Mutating an antibody against UPF0125 protein NB231_01014

The target is UPF0125 protein NB231_01014 from Gammaproteobacteria: MDHEPDPICVEVAYATADEQIILSMQARSGITVAEAIRRSGIQQRFPEIDLARQKVGIFSRPAELTQRLRHKDRVEIYRPLLADPKEMRRRRAARTGAAGRASSARR

The starting antibody Fv, numbered sequentially along each chain, is: VH: EVQLVESGGGLMRPGGSLKLSCAASGFTFKNYRMSWVRQTPEKRLEWVAYIFSNGKFAYYADTEKGRFTISRDNAKNTLYLQLSSLKIEDTAMYYCVREAPSYDDQYYWGQGTSVTVSS VL: DIKMTQSPSSMYASLGERVTFTCKASQDIYDFLSWFQQRPGKSPKTLIYRADNLADGVPSRFSGSGSGQDYSLTISSLEYEDMGVYFCLQDYGETDTFGGGTKLELK

This is the structural model for those sequences.
């Protein structure tokens, strides 16, 4: 049947302290971030992945689990944030000397 | 330091075949989408093909369909381009390119290998 | 295919002059645009990636800007070593496409 959109290729990446793993897959057009992560096999390889606690991104930018993917998109699963509020305040205070990479949205 | 070294170019007759190689070092080769780009004698740059990091998915420019095959060997850190049914129009400098798969990553170019097709 | 139109095709400029090259896409490419410099007799070298990020080792006189369909590369003060051809590339689509190039020559 020739009534479906062409498939796309996407990647799912996860990095530990020791290695970075990137899994490539072919999927239907419109696959979501969550579906790609589930189908990639990355969670079987790294059972510690918990999408309720870990942020995800596309091309190093935050993304929602429901966001649809495009051809060539790389989903990145970020390691969990530290849960120490004292340390987080210290890290924010120390950031004044580092140039932020985040660009402001135009108004 | 990222290094990409192409080899295998040469003088060919129309209808011939040639296999180009690109030896990669200085980065984790298996984590990157890789491509071949050629520069014509008129100095235009033309994308030829790219291949995803696991080597299973490859995409080609429309003009090269069925004649060229991109492949990779992640154990040897090597990218390949098999050229078949060569035409005079395939005369170019062929570059190995590491693509930029993330927002914070950049393209890297090799030095090129020359392919000349003439009768 | 996404068409990339680069202008001008060639230009002459003096040392110290501010020069700007433009690249227009046939559709929105969402900052998936790179700029390359090719000096005479050399392979291309990356100047800018993702529209406005300076590549490693590239002098700060180079900058990229733009969004949507319209992108620019600027050299704030032209130096002798900046002679060559400049190319843009879009990698948003399934196929990758280059602009036709801008040849920069000194007066």
């Amino acid at each position: 049947m020739d009534h479906e959109p062409d498939p796309i290729c996407v990647e799912v990446a996860y990095a530990t302290a020791d290695e970075q793993i990137i899994l490539s897959m072919q999927a239907r057009s419109g696959i979501t971030v969550a579906e790609a992560i589930r189908r990639s096999g990355i969670q079987q390889r790294f059972p510690e992945i918990d999408l309720a606690r870990q942020k995800v991104g596309i091309f190093s930018r935050p993304a929602e689990l429901t966001q649809r993917l495009r051809h060539k998109d790389r989903v990145e699963i970020y390691r969990p944030l530290l849960a120490d509020p004292k340390e987080m305040r210290r890290r924010r205070a120390a950031r004044t000397g580092a140039a932020g990479r985040a660009s402001s949205a135009r108004r | 330091e990222v290094q990409l070294v192409e080899s295998g170019g040469g003088l060919m007759r129309p209808g011939g075949s040639l296999k180009l190689s690109c030896a990669a070092s200085g980065f984790t080769f298996k984590n990157y989408r890789m491509s071949w780009v050629r520069q014509t004698p008129e100095k235009r740059l033309e994308w030829v093909a790219y291949i995803f990091s696991n080597g299973k998915f490859a995409y080609y420019a429309d003009t090269e369909k069925g004649r060229f095959t991109i492949s990779r060997d992640n154990a040897k850190n090597t990218l390949y381009l098999q050229l078949s049914s060569l035409k005079i129009e395939d005369t170019a400098m062929y570059y190995c390119v590491r693509e930029a798969p993330s927002y914070d990553d950049q393209y890297y170019w090799g030095q090129g290998t020359s392919v000349t097709v003439s009768s | 295919d996404i068409k990339m139109t680069q202008s001008p095709s060639s230009m002459y400029a003096s040392l110290g002059e501010r020069v700007t090259f433009t690249c227009k896409a046939s559709q929105d490419i969402y900052d998936f645009l790179s700029w390359f410099q090719q000096r005479p007799g050399k392979s291309p070298k990356t100047l800018i990636y993702r529209a406005d990020n300076l590549a490693d080792g590239v002098p700060s006189r180079f900058s990229g800007s733009g969004s949507g369909q319209d992108y620019s590369l600027t050299i704030s003060s032209l130096e002798y070593e900046d002679m060559g051809v400049y190319f843009c590339l879009q990698d948003y689509g399934e196929t990758d496409t280059f602009g036709g190039g801008t040849k920069l020559e000194l007066k």

Every structure and effect described here is computed by a prediction model, not measured.

The first step is light Tyr92Trp in CDR-L3, and it is predicted to impair binding. The tyrosine rests against target Arg70 and hydrogen bonds to it through both backbone and side chain. Tryptophan keeps the packing and the backbone bond but loses the side-chain bond, which suggests that a bigger ring cannot make up for the missing hydroxyl. The starting design remains the baseline, the best design so far and the one each new mutation is made on.

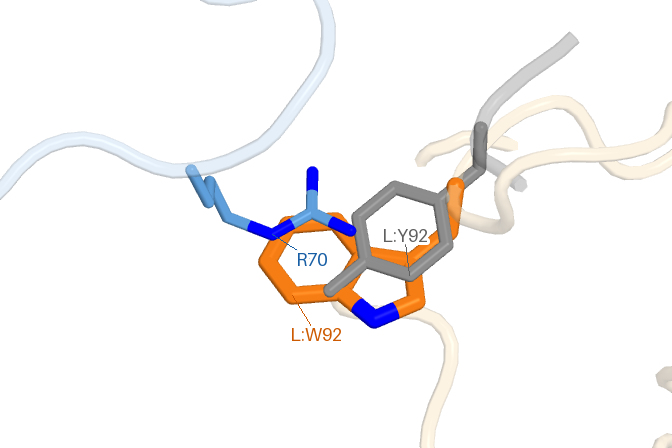
Light Tyr92Trp beside target Arg70, with the old side chain in gray, the new one in orange and the target in blue. Here and below, any dashes link polar atoms that lie close in one sampled model; a bond that most other predictions lack is treated as absent in the text.

Next, light Arg50Met in CDR-L2 ranks about level with the baseline. The arginine only grazes target Phe59, and methionine finds no lasting contact as the pose shifts. This position seems to contribute little with either residue, and arginine stays.

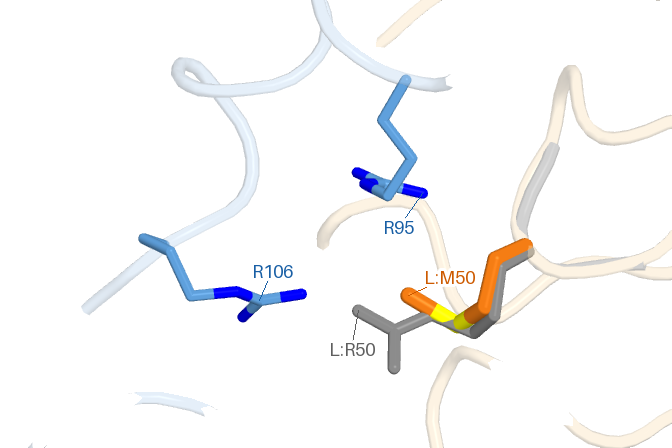
Light Arg50Met with target Arg95 and Arg106, the old binder overlaid on the new pose.

Heavy Asn31Tyr, in CDR-H1, leaves predicted binding essentially unchanged. Both residues lie against target Ile22 and make a backbone hydrogen bond to target Arg74, and the larger tyrosine also reaches target Gln20. The pose shifts, trading several hydrogen bonds elsewhere and adding a salt bridge from heavy Asp104 to target Arg61. Gains and losses may cancel, and the mutation is not kept.

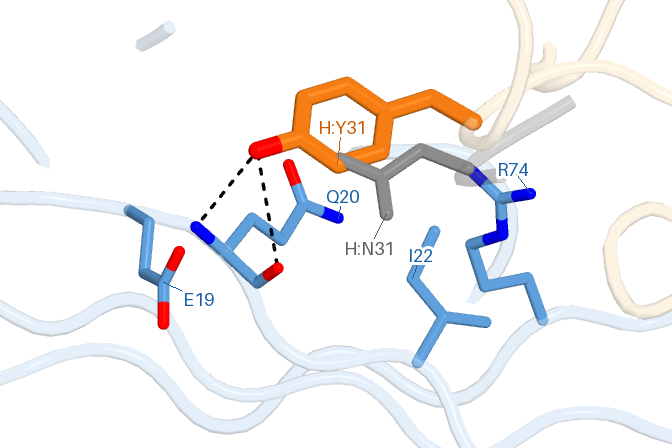
Heavy Asn31Tyr among target Glu19, Gln20, Ile22 and Arg74.

With light Tyr92Phe, the modelled interaction gets weaker. Only a hydroxyl is removed, yet the pose changes and the residue leaves target Arg70 altogether. It settles against target Phe59 and Ser60, with a bond between its backbone and that of target Arg61. Both replacements for this tyrosine lose the side-chain bond to Arg70, so the hydroxyl probably helps hold the loop in place. Tyrosine stays.

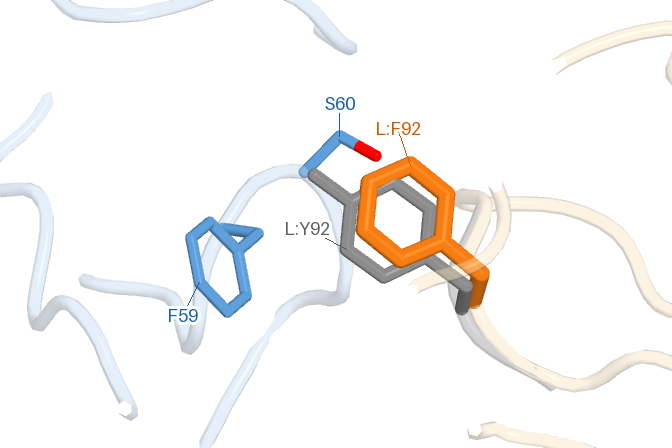
Light Tyr92Phe with target Phe59 and Ser60, the old binder overlaid on the new pose.

Heavy Arg33Asp reverses a charge in CDR-H1 and ranks far lower. The arginine lies along target Lys72, so an acid might look like the better partner, but with aspartate the model can no longer place the antibody with confidence. The length and shape of arginine may matter more here than simple charge matching. The mutation is dropped.

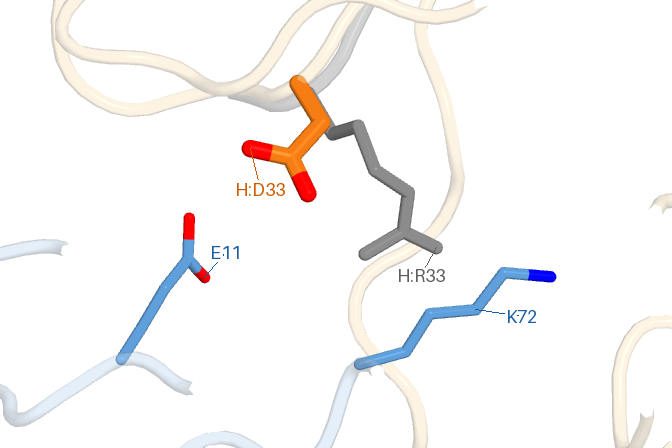
Heavy Arg33Asp with target Glu11 and Lys72, the variant superimposed on the baseline pose.

Heavy Asn54Ser, in CDR-H2, is predicted to improve binding. Where asparagine simply leans on target Ser24, the shorter serine hydrogen bonds to it. As the pose adjusts, heavy Ser53 gives up its own bond to Ser24 and gains a backbone bond to target Glu11, while heavy Lys30 bonds to the backbone of target Gln20. A small polar side chain plausibly suits this exposed strand, though the benefit may come from the rearrangement as a whole. This design becomes the baseline.

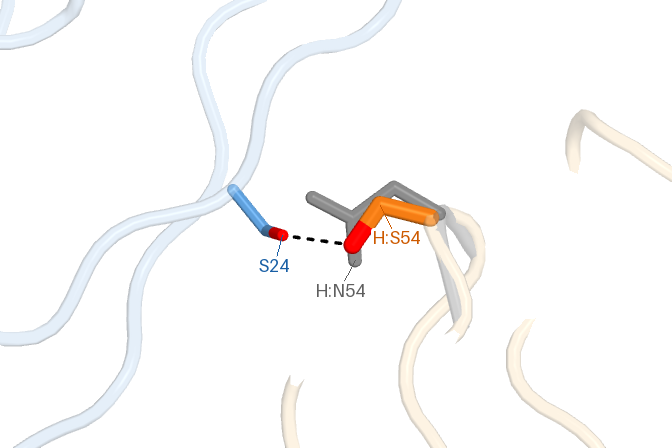
Heavy Asn54Ser beside target Ser24, the old binder overlaid on the new pose.

The double mutation heavy Tyr32Asn/Phe52Leu weakens the modelled interaction sharply. Heavy Tyr32 in CDR-H1 hardly meets target Arg74, whereas heavy Phe52 in CDR-H2 nestles among target Cys9, Glu11, His71 and Lys72. The variant has no reliable pose to inspect. Losing the well-packed phenylalanine ring is the likelier cause, but this step cannot separate the two mutations, and neither is kept.

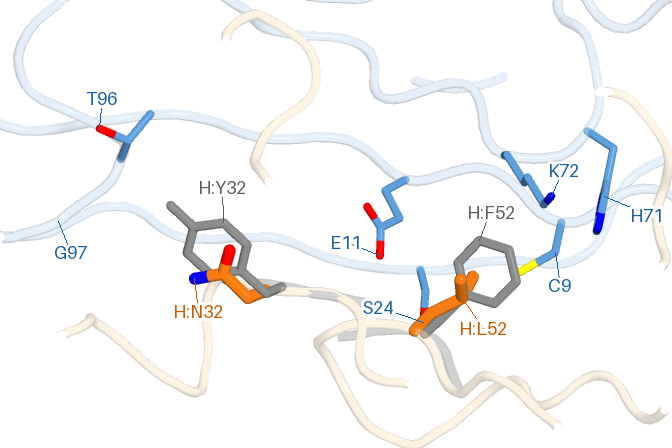
Heavy Tyr32Asn/Phe52Leu superimposed on the baseline pose, with target residues including Cys9, Glu11, His71 and Lys72.

Heavy Arg33Lys/Tyr59Phe pairs two conservative mutations and ranks far lower. At heavy 59 in CDR-H2, phenylalanine covers target Cys9 and His71 just as tyrosine does. The lysine, however, abandons arginine's place against target Lys72, forming a salt bridge with target Glu11 and approaching the like charge of target Arg74. The pose shifts, and heavy Lys30 loses its bond to target Gln20. The contacts point toward position 33, although a cost from the lost tyrosine hydroxyl cannot be excluded. Both mutations are discarded.

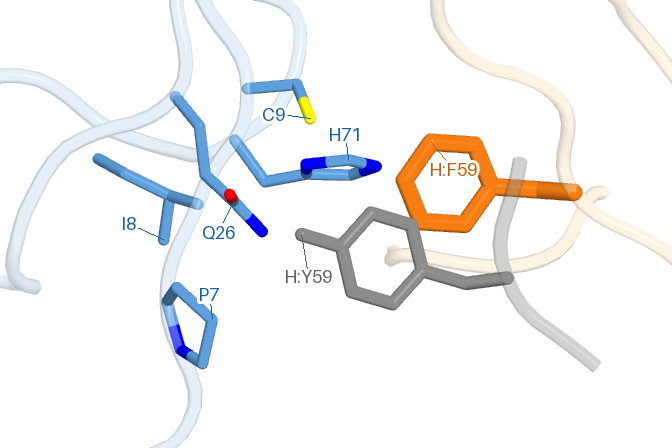
Heavy Tyr59Phe with target Pro7, Ile8, Cys9, Gln26 and His71.

In CDR-H3, heavy Tyr103Pro makes no clear difference to predicted binding. Tyrosine lies across target Phe59 and Arg61, while proline, in a shifted pose, touches only Phe59. That so drastic a swap is tolerated suggests that the ring's contact with Arg61 is worth little. The baseline stands.

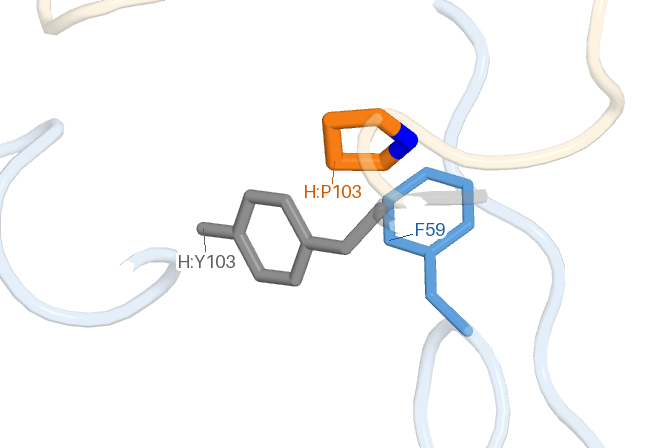
Heavy Tyr103Pro beside target Phe59, the old binder overlaid on the new pose.

Heavy Arg33Ile is predicted to impair binding severely. Isoleucine still touches target Lys72 and removes the positive charge next to it, and heavy Glu99 gains a salt bridge to that lysine. But light Asp91 and Gly93 both lose their backbone hydrogen bonds to Lys72, and heavy Lys30 lets go of target Gln20. Arginine may help hold the target lysine where the light chain can engage it, and it is retained.

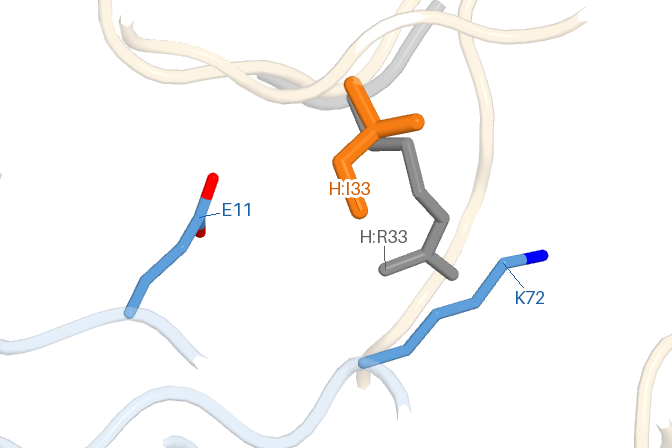
Heavy Arg33Ile with target Glu11 and Lys72.

Heavy Arg33Trp ranks far below the baseline. Tryptophan offers a broad, flat surface in place of the arginine that lines target Lys72, but no dependable pose emerges. With acidic, branched and aromatic replacements all faring badly, as does lysine in a double mutation, the site appears to need arginine's particular combination of a flexible stem and a flat, polar tip. The baseline is unchanged.

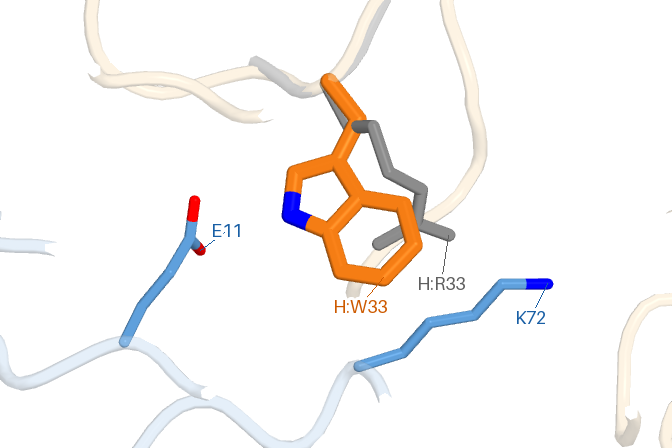
Heavy Arg33Trp with target Glu11 and Lys72, the variant superimposed on the baseline pose.

After heavy Tyr32Phe, the modelled interaction is about as strong as before. Either ring only brushes target Arg74, so the hydroxyl seems dispensable, although this says nothing about whether the ring itself is needed. The mutation is not carried forward.

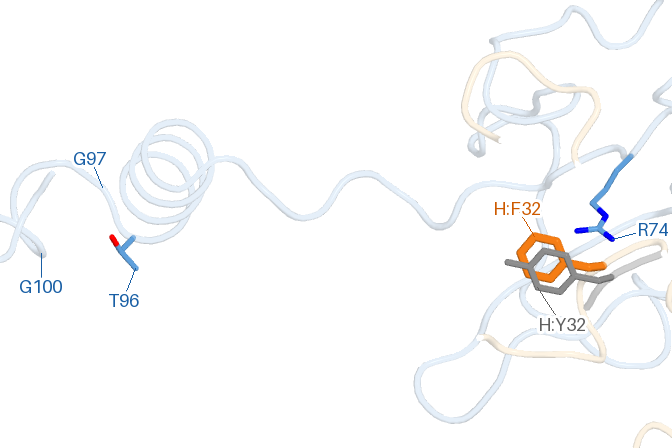
Heavy Tyr32Phe with target Arg74, Thr96, Gly97 and Gly100.

Heavy Tyr103Arg ranks about the same as the baseline. The tyrosine's packing against target Phe59 and Arg61 disappears, arginine finds no stable partner, and the shifted pose lacks the bond from heavy Lys30 to target Gln20. Together with the proline result, this suggests that a residue can sit in the interface without doing much to hold it together. Tyrosine stays.

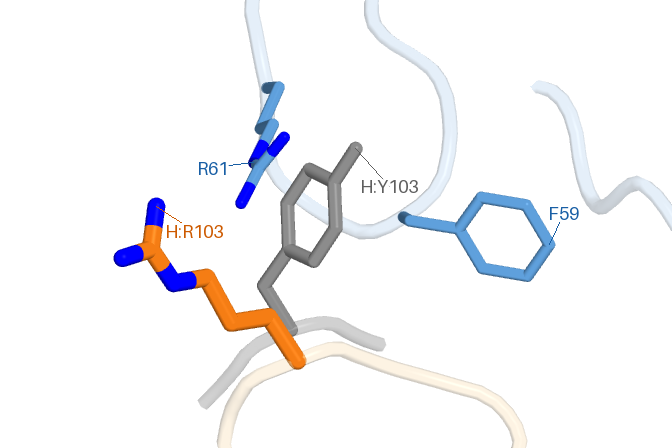
Heavy Tyr103Arg with target Phe59 and Arg61.

Heavy Ser53Lys, in CDR-H2, makes the modelled interaction much weaker. Serine hydrogen bonds to target Glu11 through both its backbone and its hydroxyl. Lysine could in principle pair with that glutamate, but the model finds no convincing placement for the variant. A long, positive side chain may not fit this close to the strand, especially with target Arg74 nearby. Serine is kept.

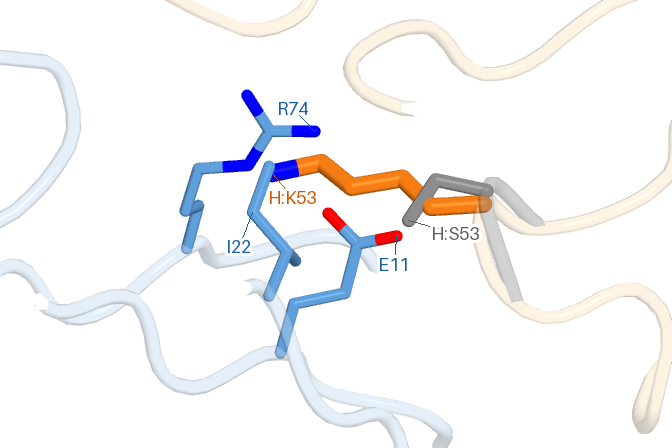
Heavy Ser53Lys with target Glu11, Ile22 and Arg74, the variant superimposed on the baseline pose.

Heavy Ser54Asp/Pro101Glu puts acids into CDR-H2 and CDR-H3, and the design ranks higher. Aspartate keeps the hydrogen bond to target Ser24, adds another to its backbone and packs against it. At heavy 101, proline only skims target Phe59 and Arg74, whereas glutamate lies against Arg74 and forms a salt bridge with it. In the adjusted pose, heavy Ser53 also bonds to Arg74. Each carboxylate finds a suitable partner, so either or both could account for the gain, and they enter the baseline together.

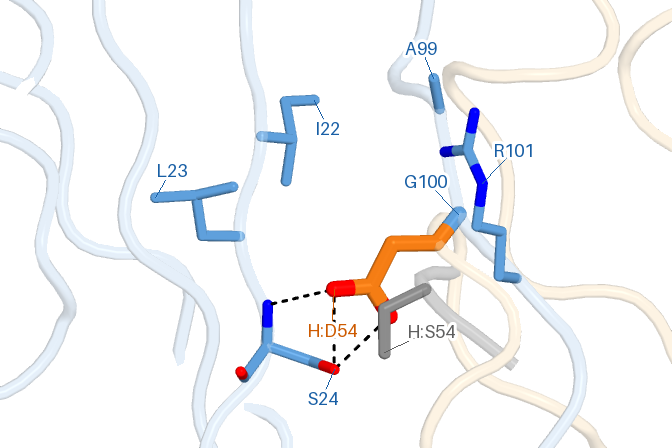
Heavy Ser54Asp with target residues including Ile22, Leu23 and Ser24.

Light Glu94Lys, a charge reversal in CDR-L3, is predicted to improve binding. Glutamate only rests on target His71. Lysine keeps that contact, adds packing against target Ile8 and hydrogen bonds to the backbone of target Asp6 and Pro7. Its amine can donate hydrogen bonds to backbone carbonyls, which a carboxylate cannot, and this is a likely reason for the gain. The shifted pose also brings heavy Asp104 into a salt bridge with target Arg61, although that pair appears with heavy Asn31Tyr too, without a net benefit. The mutation is kept.

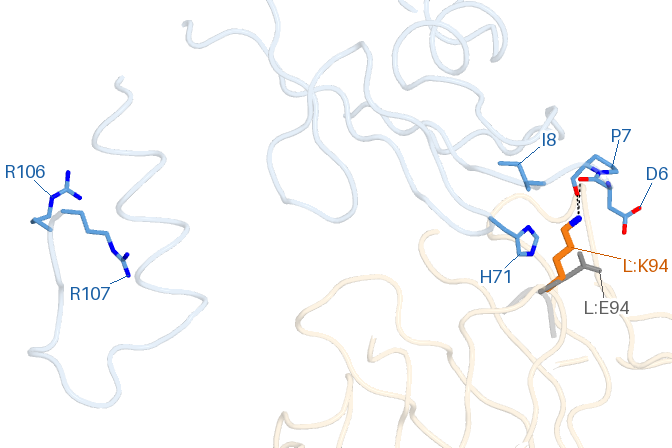
Light Glu94Lys with target residues including Asp6, Pro7, Ile8 and His71.

Heavy Phe52Ile ranks far lower. Isoleucine is hydrophobic too, but it lacks the flat ring that spans target Cys9, Glu11, His71 and Lys72, and the antibody's placement becomes uncertain. Because position 52 changes alone here, the result supports the earlier suspicion about leucine: this site seems to need an aromatic shape as well as a nonpolar surface. Phenylalanine stays.

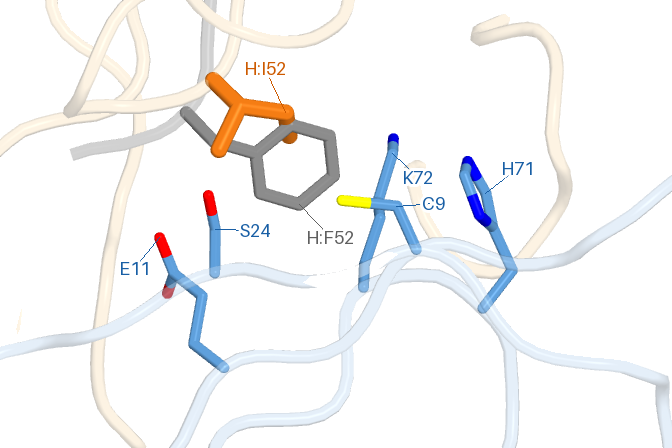
Heavy Phe52Ile with target Cys9, Glu11, Ser24, His71 and Lys72.

The best design overall carries heavy Asn54Asp/Pro101Glu and light Glu94Lys, with position 54 reached by way of serine. It ranks far higher than the start, and its interface is predicted with confidence.

Its sequence is: VH: EVQLVESGGGLMRPGGSLKLSCAASGFTFKNYRMSWVRQTPEKRLEWVAYIFSDGKFAYYADTEKGRFTISRDNAKNTLYLQLSSLKIEDTAMYYCVREAESYDDQYYWGQGTSVTVSS VL: DIKMTQSPSSMYASLGERVTFTCKASQDIYDFLSWFQQRPGKSPKTLIYRADNLADGVPSRFSGSGSGQDYSLTISSLEYEDMGVYFCLQDYGKTDTFGGGTKLELK

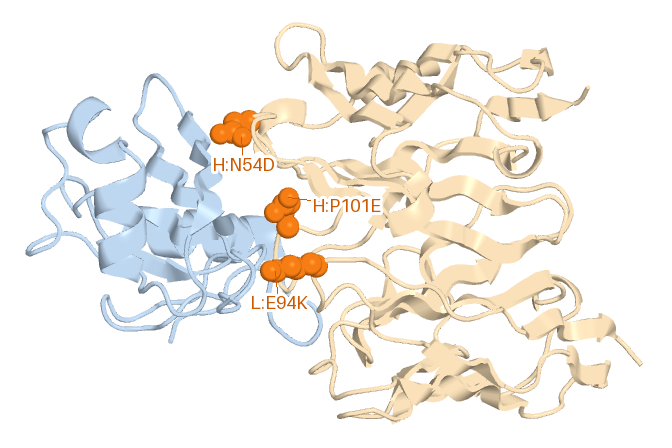
The whole final complex, with the target in pale blue, the antibody in pale orange and the side chains that differ from the start as orange spheres.

Against this target, the predictions favor a core built around target Glu11, His71 and Lys72. That means an aromatic ring at heavy 52, a small hydrogen-bonding serine at heavy 53, and arginine at heavy 33 despite its like charge beside Lys72. Light Tyr92 is best left with its hydroxyl for target Arg70. Heavy Tyr50 and Phe57 and light Asp91 and Asp96 also contact the target in the model, but no step tests them.

Around that core, the predictions favor polar side chains with a specific partner. Lysine at light 94 reaches the backbone of target Asp6 and Pro7, and acids at heavy 54 and 101, tested only together, meet target Ser24 and Arg74. The mutations tried singly at heavy 31, 32 and 103 and light 50 make little difference. The changes to avoid are replacing heavy Arg33 or light Tyr92, making heavy 52 aliphatic, and putting a long, positive side chain at heavy 53.